# Reshaping a nanobody interface against a hemerythrin-like protein

The target was a hemerythrin-like metal-binding protein from Sediminispirochaeta, or possibly one domain of it. The site was mostly helical, with nonpolar patches lying among charged and polar side chains. The binder was a 122-residue nanobody, numbered here sequentially and not by an antibody scheme.

Target sequence: MSLITWNSDYELGIPGIDAQHKKFVEILNTFYDQLAASDIESKTKTLLDEVLDYTLYHFIEEERFMTKMGYEKLEEHKRLHEEIRGKIQAFRTSMDEGKLVMSMKITSELKDWIKNHILIEDKKYAEKYLQTQQ

Starting nanobody: QVQLQESGGGLVQPGGSLRLSCSASGSTSSIDDMGWYRQALGKQRELVANIFRGGGTTYIDSVKGRFTISRDNAKNMVYLQMNSLKPEDTAVYFCNAGTMPYTEEGKYEEYWGQGTQVTVSS

The two are predicted to dock like this:
Amino acid sequence: MSLITWNSDYELGIPGIDAQHKKFVEILNTFYDQLAASDIESKTKTLLDEVLDYTLYHFIEEERFMTKMGYEKLEEHKRLHEEIRGKIQAFRTSMDEGKLVMSMKITSELKDWIKNHILIEDKKYAEKYLQTQQ
Amino acid sequence: QVQLQESGGGLVQPGGSLRLSCSASGSTSSIDDMGWYRQALGKQRELVANIFRGGGTTYIDSVKGRFTISRDNAKNMVYLQMNSLKPEDTAVYFCNAGTMPYTEEGKYEEYWGQGTQVTVSS
Repeated sequence: MSLITWNSDYELGIPGIDAQHKKFVEILNTFYDQLAASDIESKTKTLLDEVLDYTLYHFIEEERFMTKMGYEKLEEHKRLHEEIRGKIQAFRTSMDEGKLVMSMKITSELKDWIKNHILIEDKKYAEKYLQTQQ
Repeated sequence: QVQLQESGGGLVQPGGSLRLSCSASGSTSSIDDMGWYRQALGKQRELVANIFRGGGTTYIDSVKGRFTISRDNAKNMVYLQMNSLKPEDTAVYFCNAGTMPYTEEGKYEEYWGQGTQVTVSS
């Protein structure tokens, strides 16, 4: 069972961003499957590192896109990105310290954040961009 | 795989005009946005203007009303008409092109020209 089931509701209509969102969901689902099905700590750490690496990449690309389109709420959007990366980094750090905290809570929080971010927050800049392409 | 070539820089008096041109060659079918950045001595490179394939434009506040970006999608050309130039517009201007990801990983690729000097001096 996937953490996030991808469907067309997640598509913003910007091919490059849509591809990155789909890849990010795939990485998250792989991490969740490993965490839920296995007690192999080193593999779980590696998959969480992939989550961190991809969020950095994706957020930089998304923020660059928002800059190029002149999105007026760019700084507010960047703050949302910083908040979630901070939470993921804190969880990753706790794993390095041998403190495997309640992973179901953090995965549920990531799921809710990602769904809300893509379906609501990202749609705001996407709708503005698409209006300028008419 | 995309090459960008700028032209049109030079020395001009305050209040003068210049028109920058940039041509893209190579694997140009994936280019989605084209634009101009500038870097003044001792400063970070900053966006000046951007234009998407569909025509949407962006300008930084300091150039609004003075600069106009336009593009010819068929020729893969982008232009920056710079009017009412000021000494603070002095910089190296770089052409930039970004791709929509046609790869399975959805990666943006960015290409840069070598830059052209614009000097506004009395």

Every structure and binding outcome below was predicted by computer, and none was measured.

At the start, the nanobody's CDR2 lay against target Phe65, Lys68, Met69, Tyr129 and Gln133. CDR3 stretched from target Ile14 and Gly16 to Glu61 and Arg64, and all three CDRs touched Lys68. Each variant was built on the running best, initially this design.

## 1. G54Y

With G54Y in the binder, the complex was predicted to be far less stable. Gly54 in CDR2 had hydrogen-bonded through its backbone to target Gln133, whereas the tyrosine variant could not be placed reliably at all. The loop may have needed glycine's small size or backbone freedom.

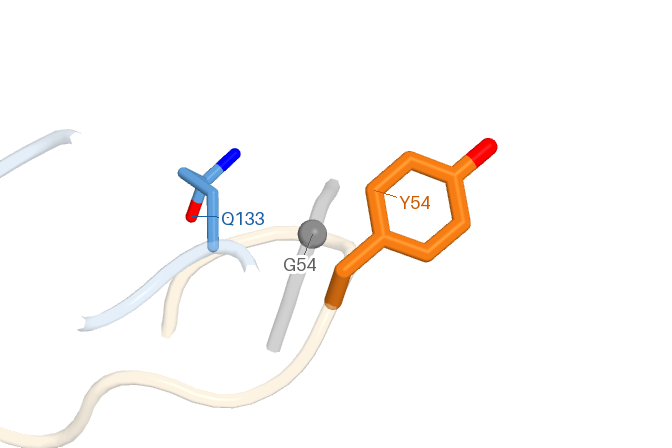
G54Y beside target Gln133, with the old side chain in gray, the new one in orange and target residues in blue. Each close-up shows one of several predicted models, with close polar atoms joined by dashes; the text counts only contacts that most of the models share.

## 2. Y108R/E110D

Benchmarked against the running best, Y108R/E110D ranked lower for predicted binding. In CDR3, Arg108 kept the tyrosine's contact with target Glu61 and added a salt bridge to it, but brought positive charge near target Lys68. Asp110 retained the glutamate's salt bridges to target Arg64 and Lys68 while losing its packing against Arg64. Binder Gly106 also lost its hydrogen bond to target Gln20. Either change could have been responsible.

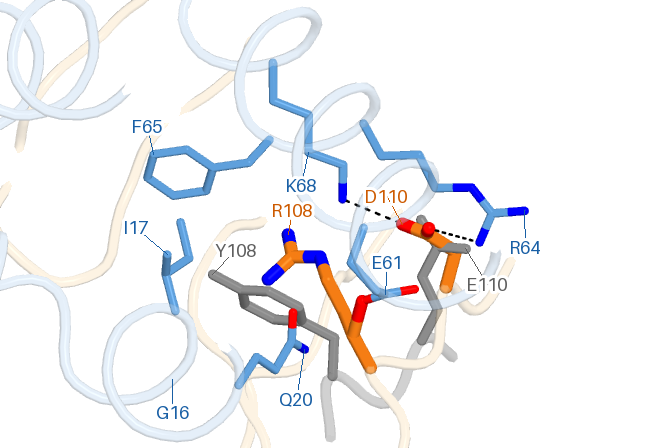
Y108R/E110D with target Gly16, Ile17, Gln20, Glu61, Arg64, Phe65 and Lys68.

## 3. Y108F

In silico, Y108F raised the expected affinity, and it became the running best. Tyr108 had rested against target Glu61 alone, but Phe108 also reached Gly16, Ile17 and Gln20. Removing the hydroxyl probably let the ring settle into a less polar spot. Binder Gly54 gained a backbone hydrogen bond with target Gln134. The gain came despite the loss of the Gly106 bond to Gln20 and the approach of binder Glu104 to the similarly charged target Glu26.

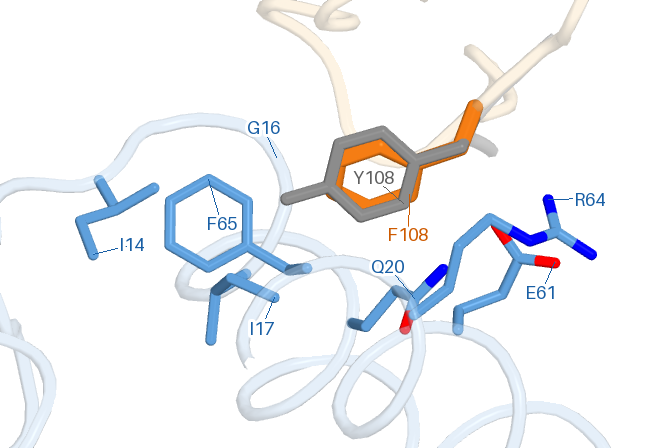
Y108F among target Ile14, Gly16, Ile17, Gln20, Glu61, Arg64 and Phe65.

## 4. G56Q/N96P

Adding G56Q/N96P made the modelled complex much less stable. In CDR2, Gly56 had shared a backbone hydrogen bond with target Thr132; Gln56 lay against that residue and hydrogen-bonded to it and to Gln133. Pro96, however, could not replace the hydrogen bond from Asn96 in CDR3 to target Lys68, and binder Leu47 and Gly54 lost contacts too. Proline may have distorted the base of CDR3, though it was never tested alone.

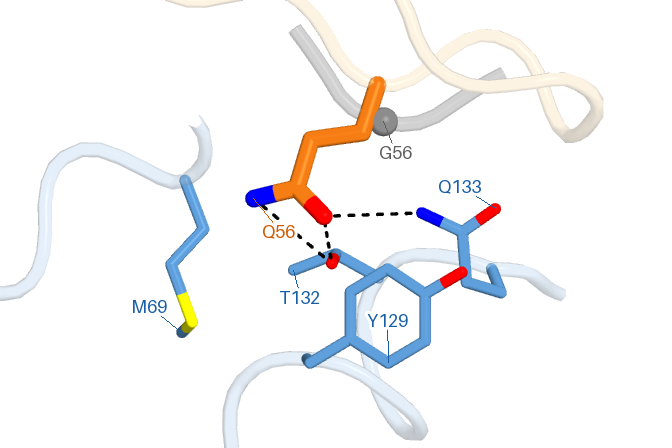
G56Q with target Met69, Tyr129, Thr132 and Gln133.

## 5. R53K/G98N

R53K/G98N fell below the running best in predicted binding. Arg53 in CDR2 had held no lasting contact, and Lys53 only brushed target Gln133. In CDR3, Gly98 had grazed target Lys68, whereas Asn98 hydrogen-bonded to Arg64. Meanwhile binder Asn96 lost its bond to Lys68, and Leu47 and Gly54 lost contacts. These losses may have outweighed the new bond and the gains at binder Thr58 and Met100.

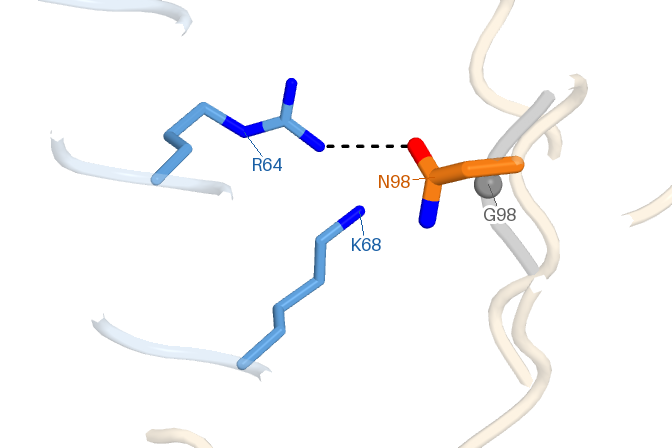
G98N near target Arg64 and Lys68.

## 6. D33L/F108L

By calculation, D33L/F108L lowered affinity sharply, leaving no dependable binding arrangement. Asp33 in CDR1 had formed a salt bridge with target Lys68, which leucine cannot do. Leucine also lacks the broad, flat face that Phe108 had presented around target Gly16 and Ile17. Both losses were plausible causes.

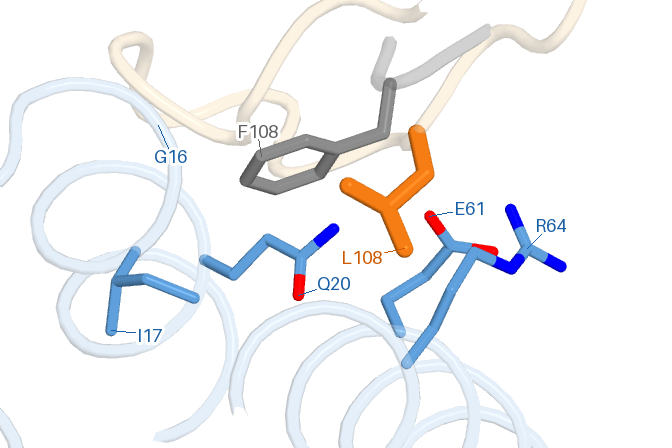
F108L laid onto the earlier design's pose, with target Gly16, Ile17, Gln20, Glu61 and Arg64.

## 7. T58Q/E104R

Once the binder carried T58Q/E104R, the predicted complex was far less stable. Thr58 in CDR2 had hydrogen-bonded to the backbone of target Lys68 and Met69. Gln58 still lay against Met69 and Gly70 but lost those bonds, perhaps because its polar group sat too far out. In CDR3, Arg104 removed the charge conflict with target Glu26, yet merely skimmed Ala19. Binder Leu47, Asn50 and Gly54 also gave up contacts.

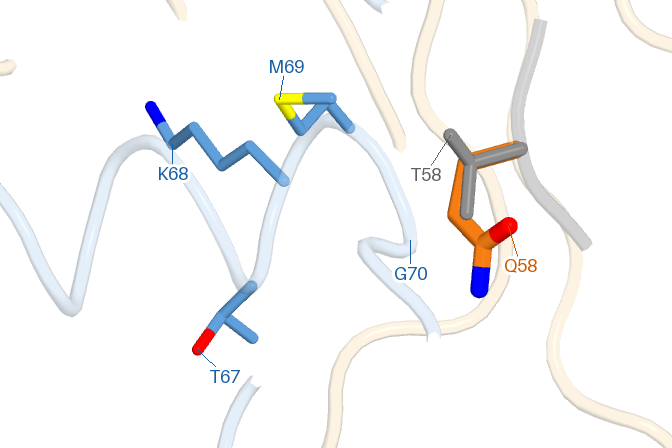
T58Q beside target Thr67, Lys68, Met69 and Gly70.

## 8. P101Q

Set against the running best, P101Q ranked lower for computed binding. Pro101 in CDR3 had sat against target Gly16 and shared a backbone hydrogen bond with it, while Gln101 made no persistent contact. The return of the Gly106 bond to target Gln20 did not compensate. Proline's rigid ring probably held the loop close to the helix.

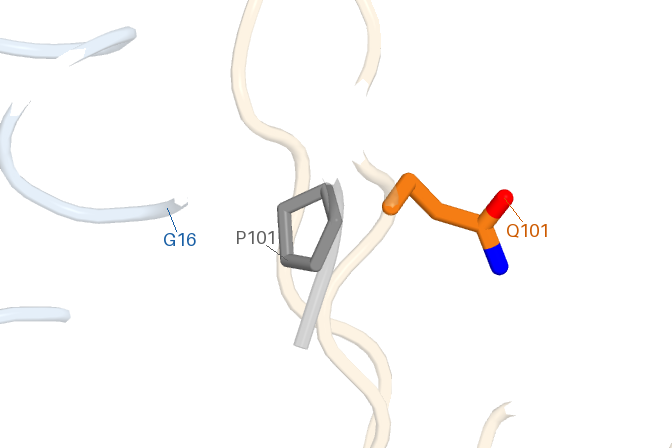
P101Q next to target Gly16.

## 9. D32W/F108H

In the model, D32W/F108H greatly weakened affinity. In CDR1, Trp32 turned the aspartate's glancing contact with target Tyr129 into a hydrogen bond. His108, though, touched only target Glu61, giving up Gly16, Ile17 and Gln20. Nearby, binder Met100 left target Ile14 and Pro101 lost its bond to Gly16. A more polar ring seemed a poor fit here, although the tryptophan may have contributed.

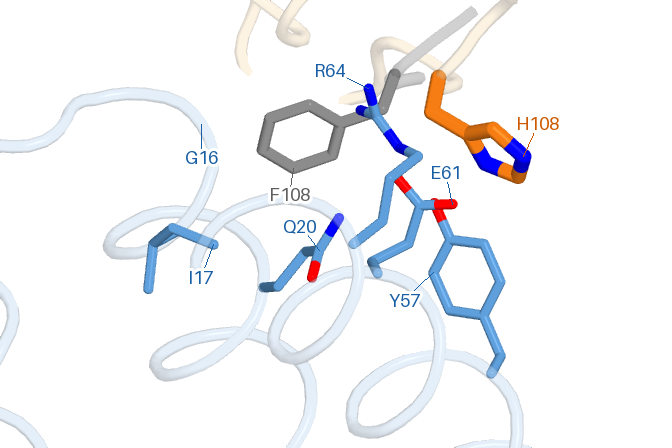
F108H with target Gly16, Ile17, Gln20, Tyr57, Glu61 and Arg64.

## 10. D33F/Y102S

On acquiring D33F/Y102S, the binder was predicted to form a much less stable complex. Phe33 still leaned on target Lys68 but could not pair with its charge. In CDR3, Tyr102 had covered target Pro15, whereas the small Ser102 just grazed Gly16. The nanobody shifted, and its Leu47, Gly54 and Met100 lost contacts. With a salt bridge and an aromatic contact gone together, their separate costs were unclear.

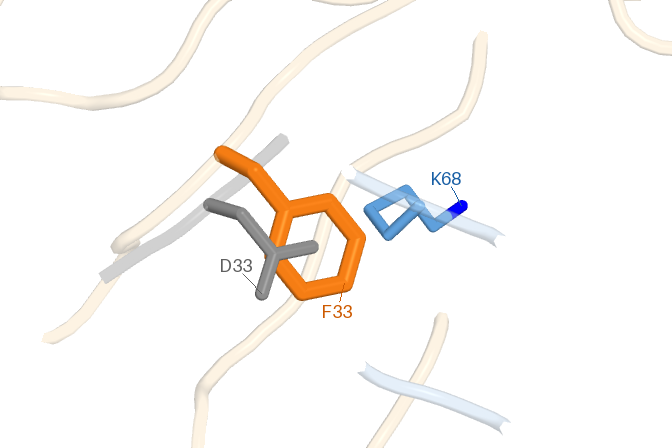
D33F against target Lys68.

## 11. G56L/E110D

Compared with the running best, G56L/E110D ranked higher for predicted binding, and both changes were carried forward. Leu56 traded glycine's backbone bond with target Thr132 for packing against Met69 and Thr132, surfaces suited to an aliphatic side chain. The shorter Asp110 no longer lay along target Arg64 but kept the salt bridges to it and Lys68.

New hydrogen bonds ran from binder Asp32 to target Tyr129, and from binder Asn50 and Thr58 to the backbone of target Lys68 and Gly70, respectively. The Gly54 bond to Gln134 was lost. Leucine's added packing offered an attractive explanation, but neither change was tested alone.

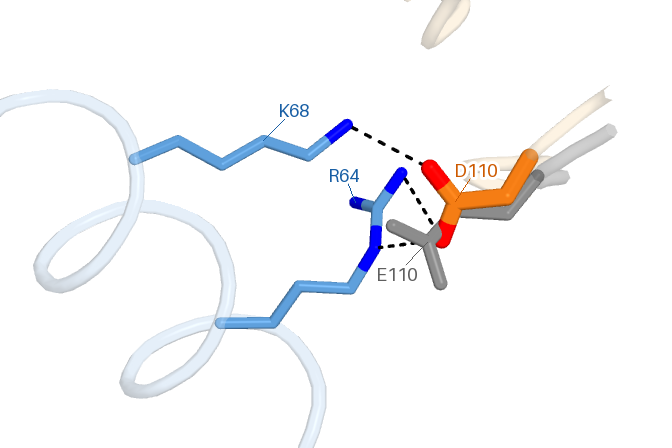
E110D with target Arg64 and Lys68.

## 12. D32E/D110V

In silico, D32E/D110V cut the expected affinity steeply, and no trustworthy placement emerged. Binder Asp32 had hydrogen-bonded to target Tyr129, a geometry that the longer glutamate might not reproduce. Valine could not replace the salt bridges from Asp110 to target Arg64 and Lys68. That was the more drastic chemical change, though its share remained unknown.

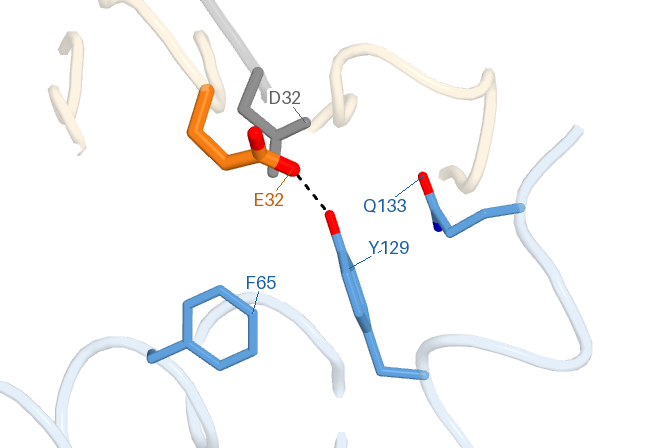
D32E near target Phe65, Tyr129 and Gln133.

## 13. F52Y

With F52Y, the computed complex was less stable. Phe52 in CDR2 had nestled among target Phe65, Lys68, Met69 and Tyr129, and Tyr52 lost the contact with Phe65. The hydroxyl was probably hard to accommodate in this largely nonpolar pocket.

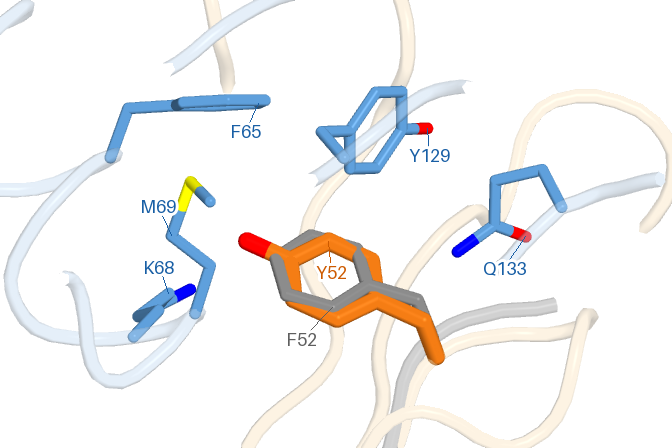
F52Y among target Phe65, Lys68, Met69, Tyr129 and Gln133.

## 14. D33S/F108Y

D33S/F108Y ranked far below the running best for predicted binding, and the nanobody adopted a different pose. Ser33 lacked the salt bridge to target Lys68 and only brushed the target's Leu56 and Ile60. Phe108 had by now been lying against target Gly16, Ile17, Gln20 and Phe65, but Tyr108 instead met target Leu56, Glu82 and Arg85. Losing the charge pair may have helped dislodge the binder.

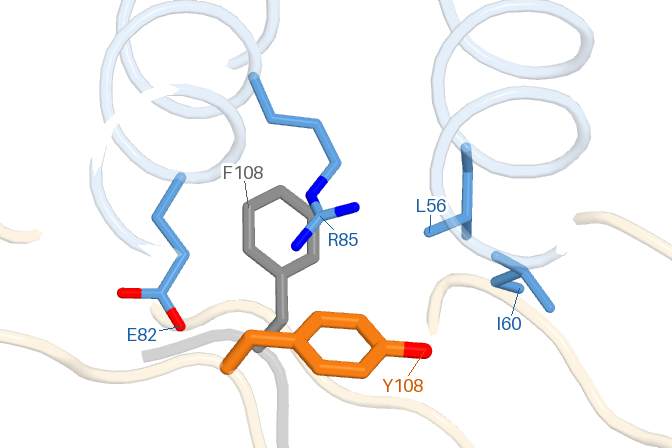
F108Y with the old binder laid onto the new pose, showing target Leu56, Ile60, Glu82 and Arg85.

## 15. F108Y

In the calculation, F108Y alone lowered affinity. The restored tyrosine abandoned phenylalanine's contacts with target Gly16, Ile17, Gln20 and Phe65 and rested against Arg64, although binder Gly106 regained its bond to Gln20. This agreed with variant 3. The milder loss also suggested that D33S had added to the damage in variant 14.

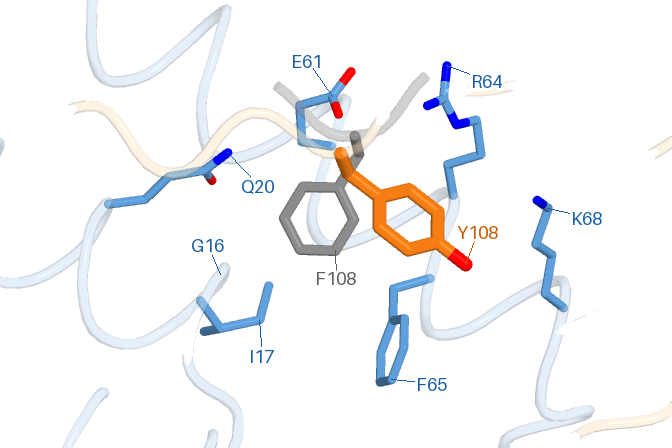
F108Y with target Gly16, Ile17, Gln20, Glu61, Arg64, Phe65 and Lys68.

## 16. G54L/K107M

Giving the binder G54L/K107M reduced the predicted stability of the complex. Leu54 lay against target Gln133 but lost glycine's backbone hydrogen bond to it, while binder Leu56 gained contact with target Tyr129. In CDR3, Met107 only skimmed target Tyr57, as the lysine had. Together with variant 1, this hinted that position 54 tolerated bulk poorly.

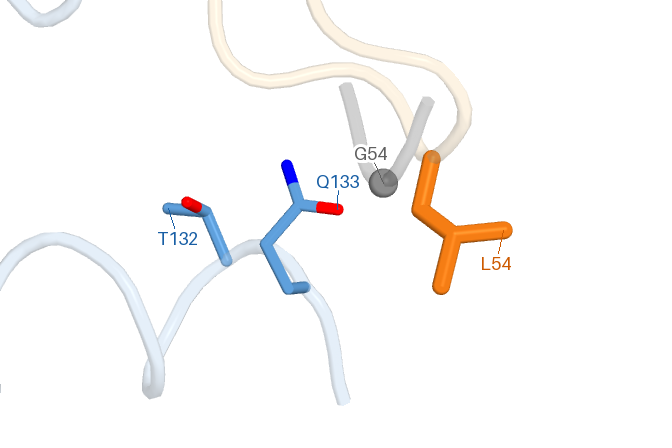
G54L beside target Thr132 and Gln133.

## 17. Y102W

Benchmarked against the running best, Y102W ranked lower for modelled binding. Tyr102 had rested on target Pro15, as aromatic rings often do on prolines, but Trp102 found no lasting partner. Recovering the Gly106 bond to target Gln20 did not make up for it. The larger ring apparently could not take tyrosine's place.

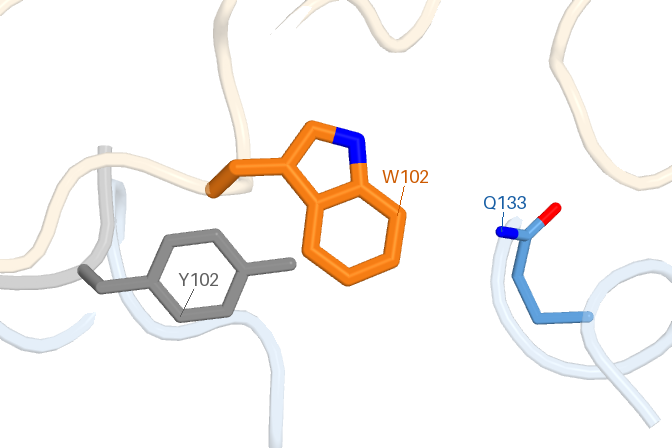
Y102W with the old binder laid onto the new pose, showing target Gln133.

## What this target wants from a binder

The best design overall was variant 11, carrying G56L/Y108F/E110D. Its predicted binding was far better than the starting nanobody's, and its interface was modelled with confidence.

Final nanobody: QVQLQESGGGLVQPGGSLRLSCSASGSTSSIDDMGWYRQALGKQRELVANIFRGGLTTYIDSVKGRFTISRDNAKNMVYLQMNSLKPEDTAVYFCNAGTMPYTEEGKFEDYWGQGTQVTVSS

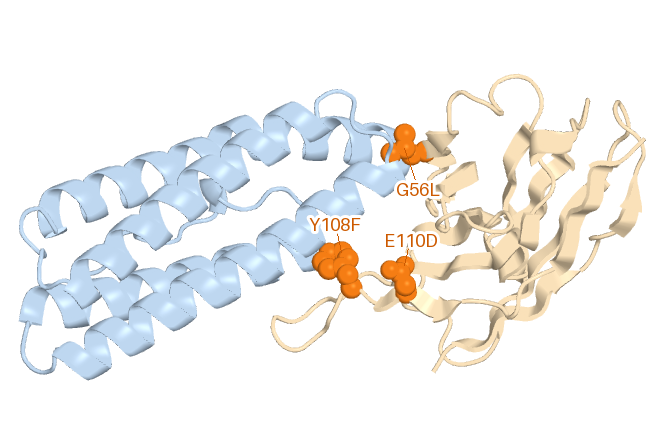
The final complex, with the target in pale blue, the binder in pale orange and side chains that differ from the start as orange spheres.

The predictions favored phenylalanine at binder position 108, against target Gly16, Ile17, Gln20 and Phe65, and at 52, among Phe65, Lys68, Met69 and Tyr129. Single changes showed that even tyrosine fared worse at either. They likewise supported binder Pro101 against target Gly16, Tyr102 on Pro15 and Gly54 beside Gln133. Binder Met100, never varied, added packing near target Ile14.

The remaining preferences came from paired changes and were less certain. The predictions favored acidic residues at binder 33, facing target Lys68, and at 110, facing Arg64 and Lys68. They also favored leucine at 56 over target Met69 and Thr132, and short hydrogen-bonding side chains at 58 and 96, as in Thr58 against the target backbone and Asn96 against Lys68.

The changes to avoid, on these predictions, were neutralizing either acid, making the phenylalanine positions more polar, enlarging Gly54 and disturbing the CDR3 contacts with target Pro15 and Gly16.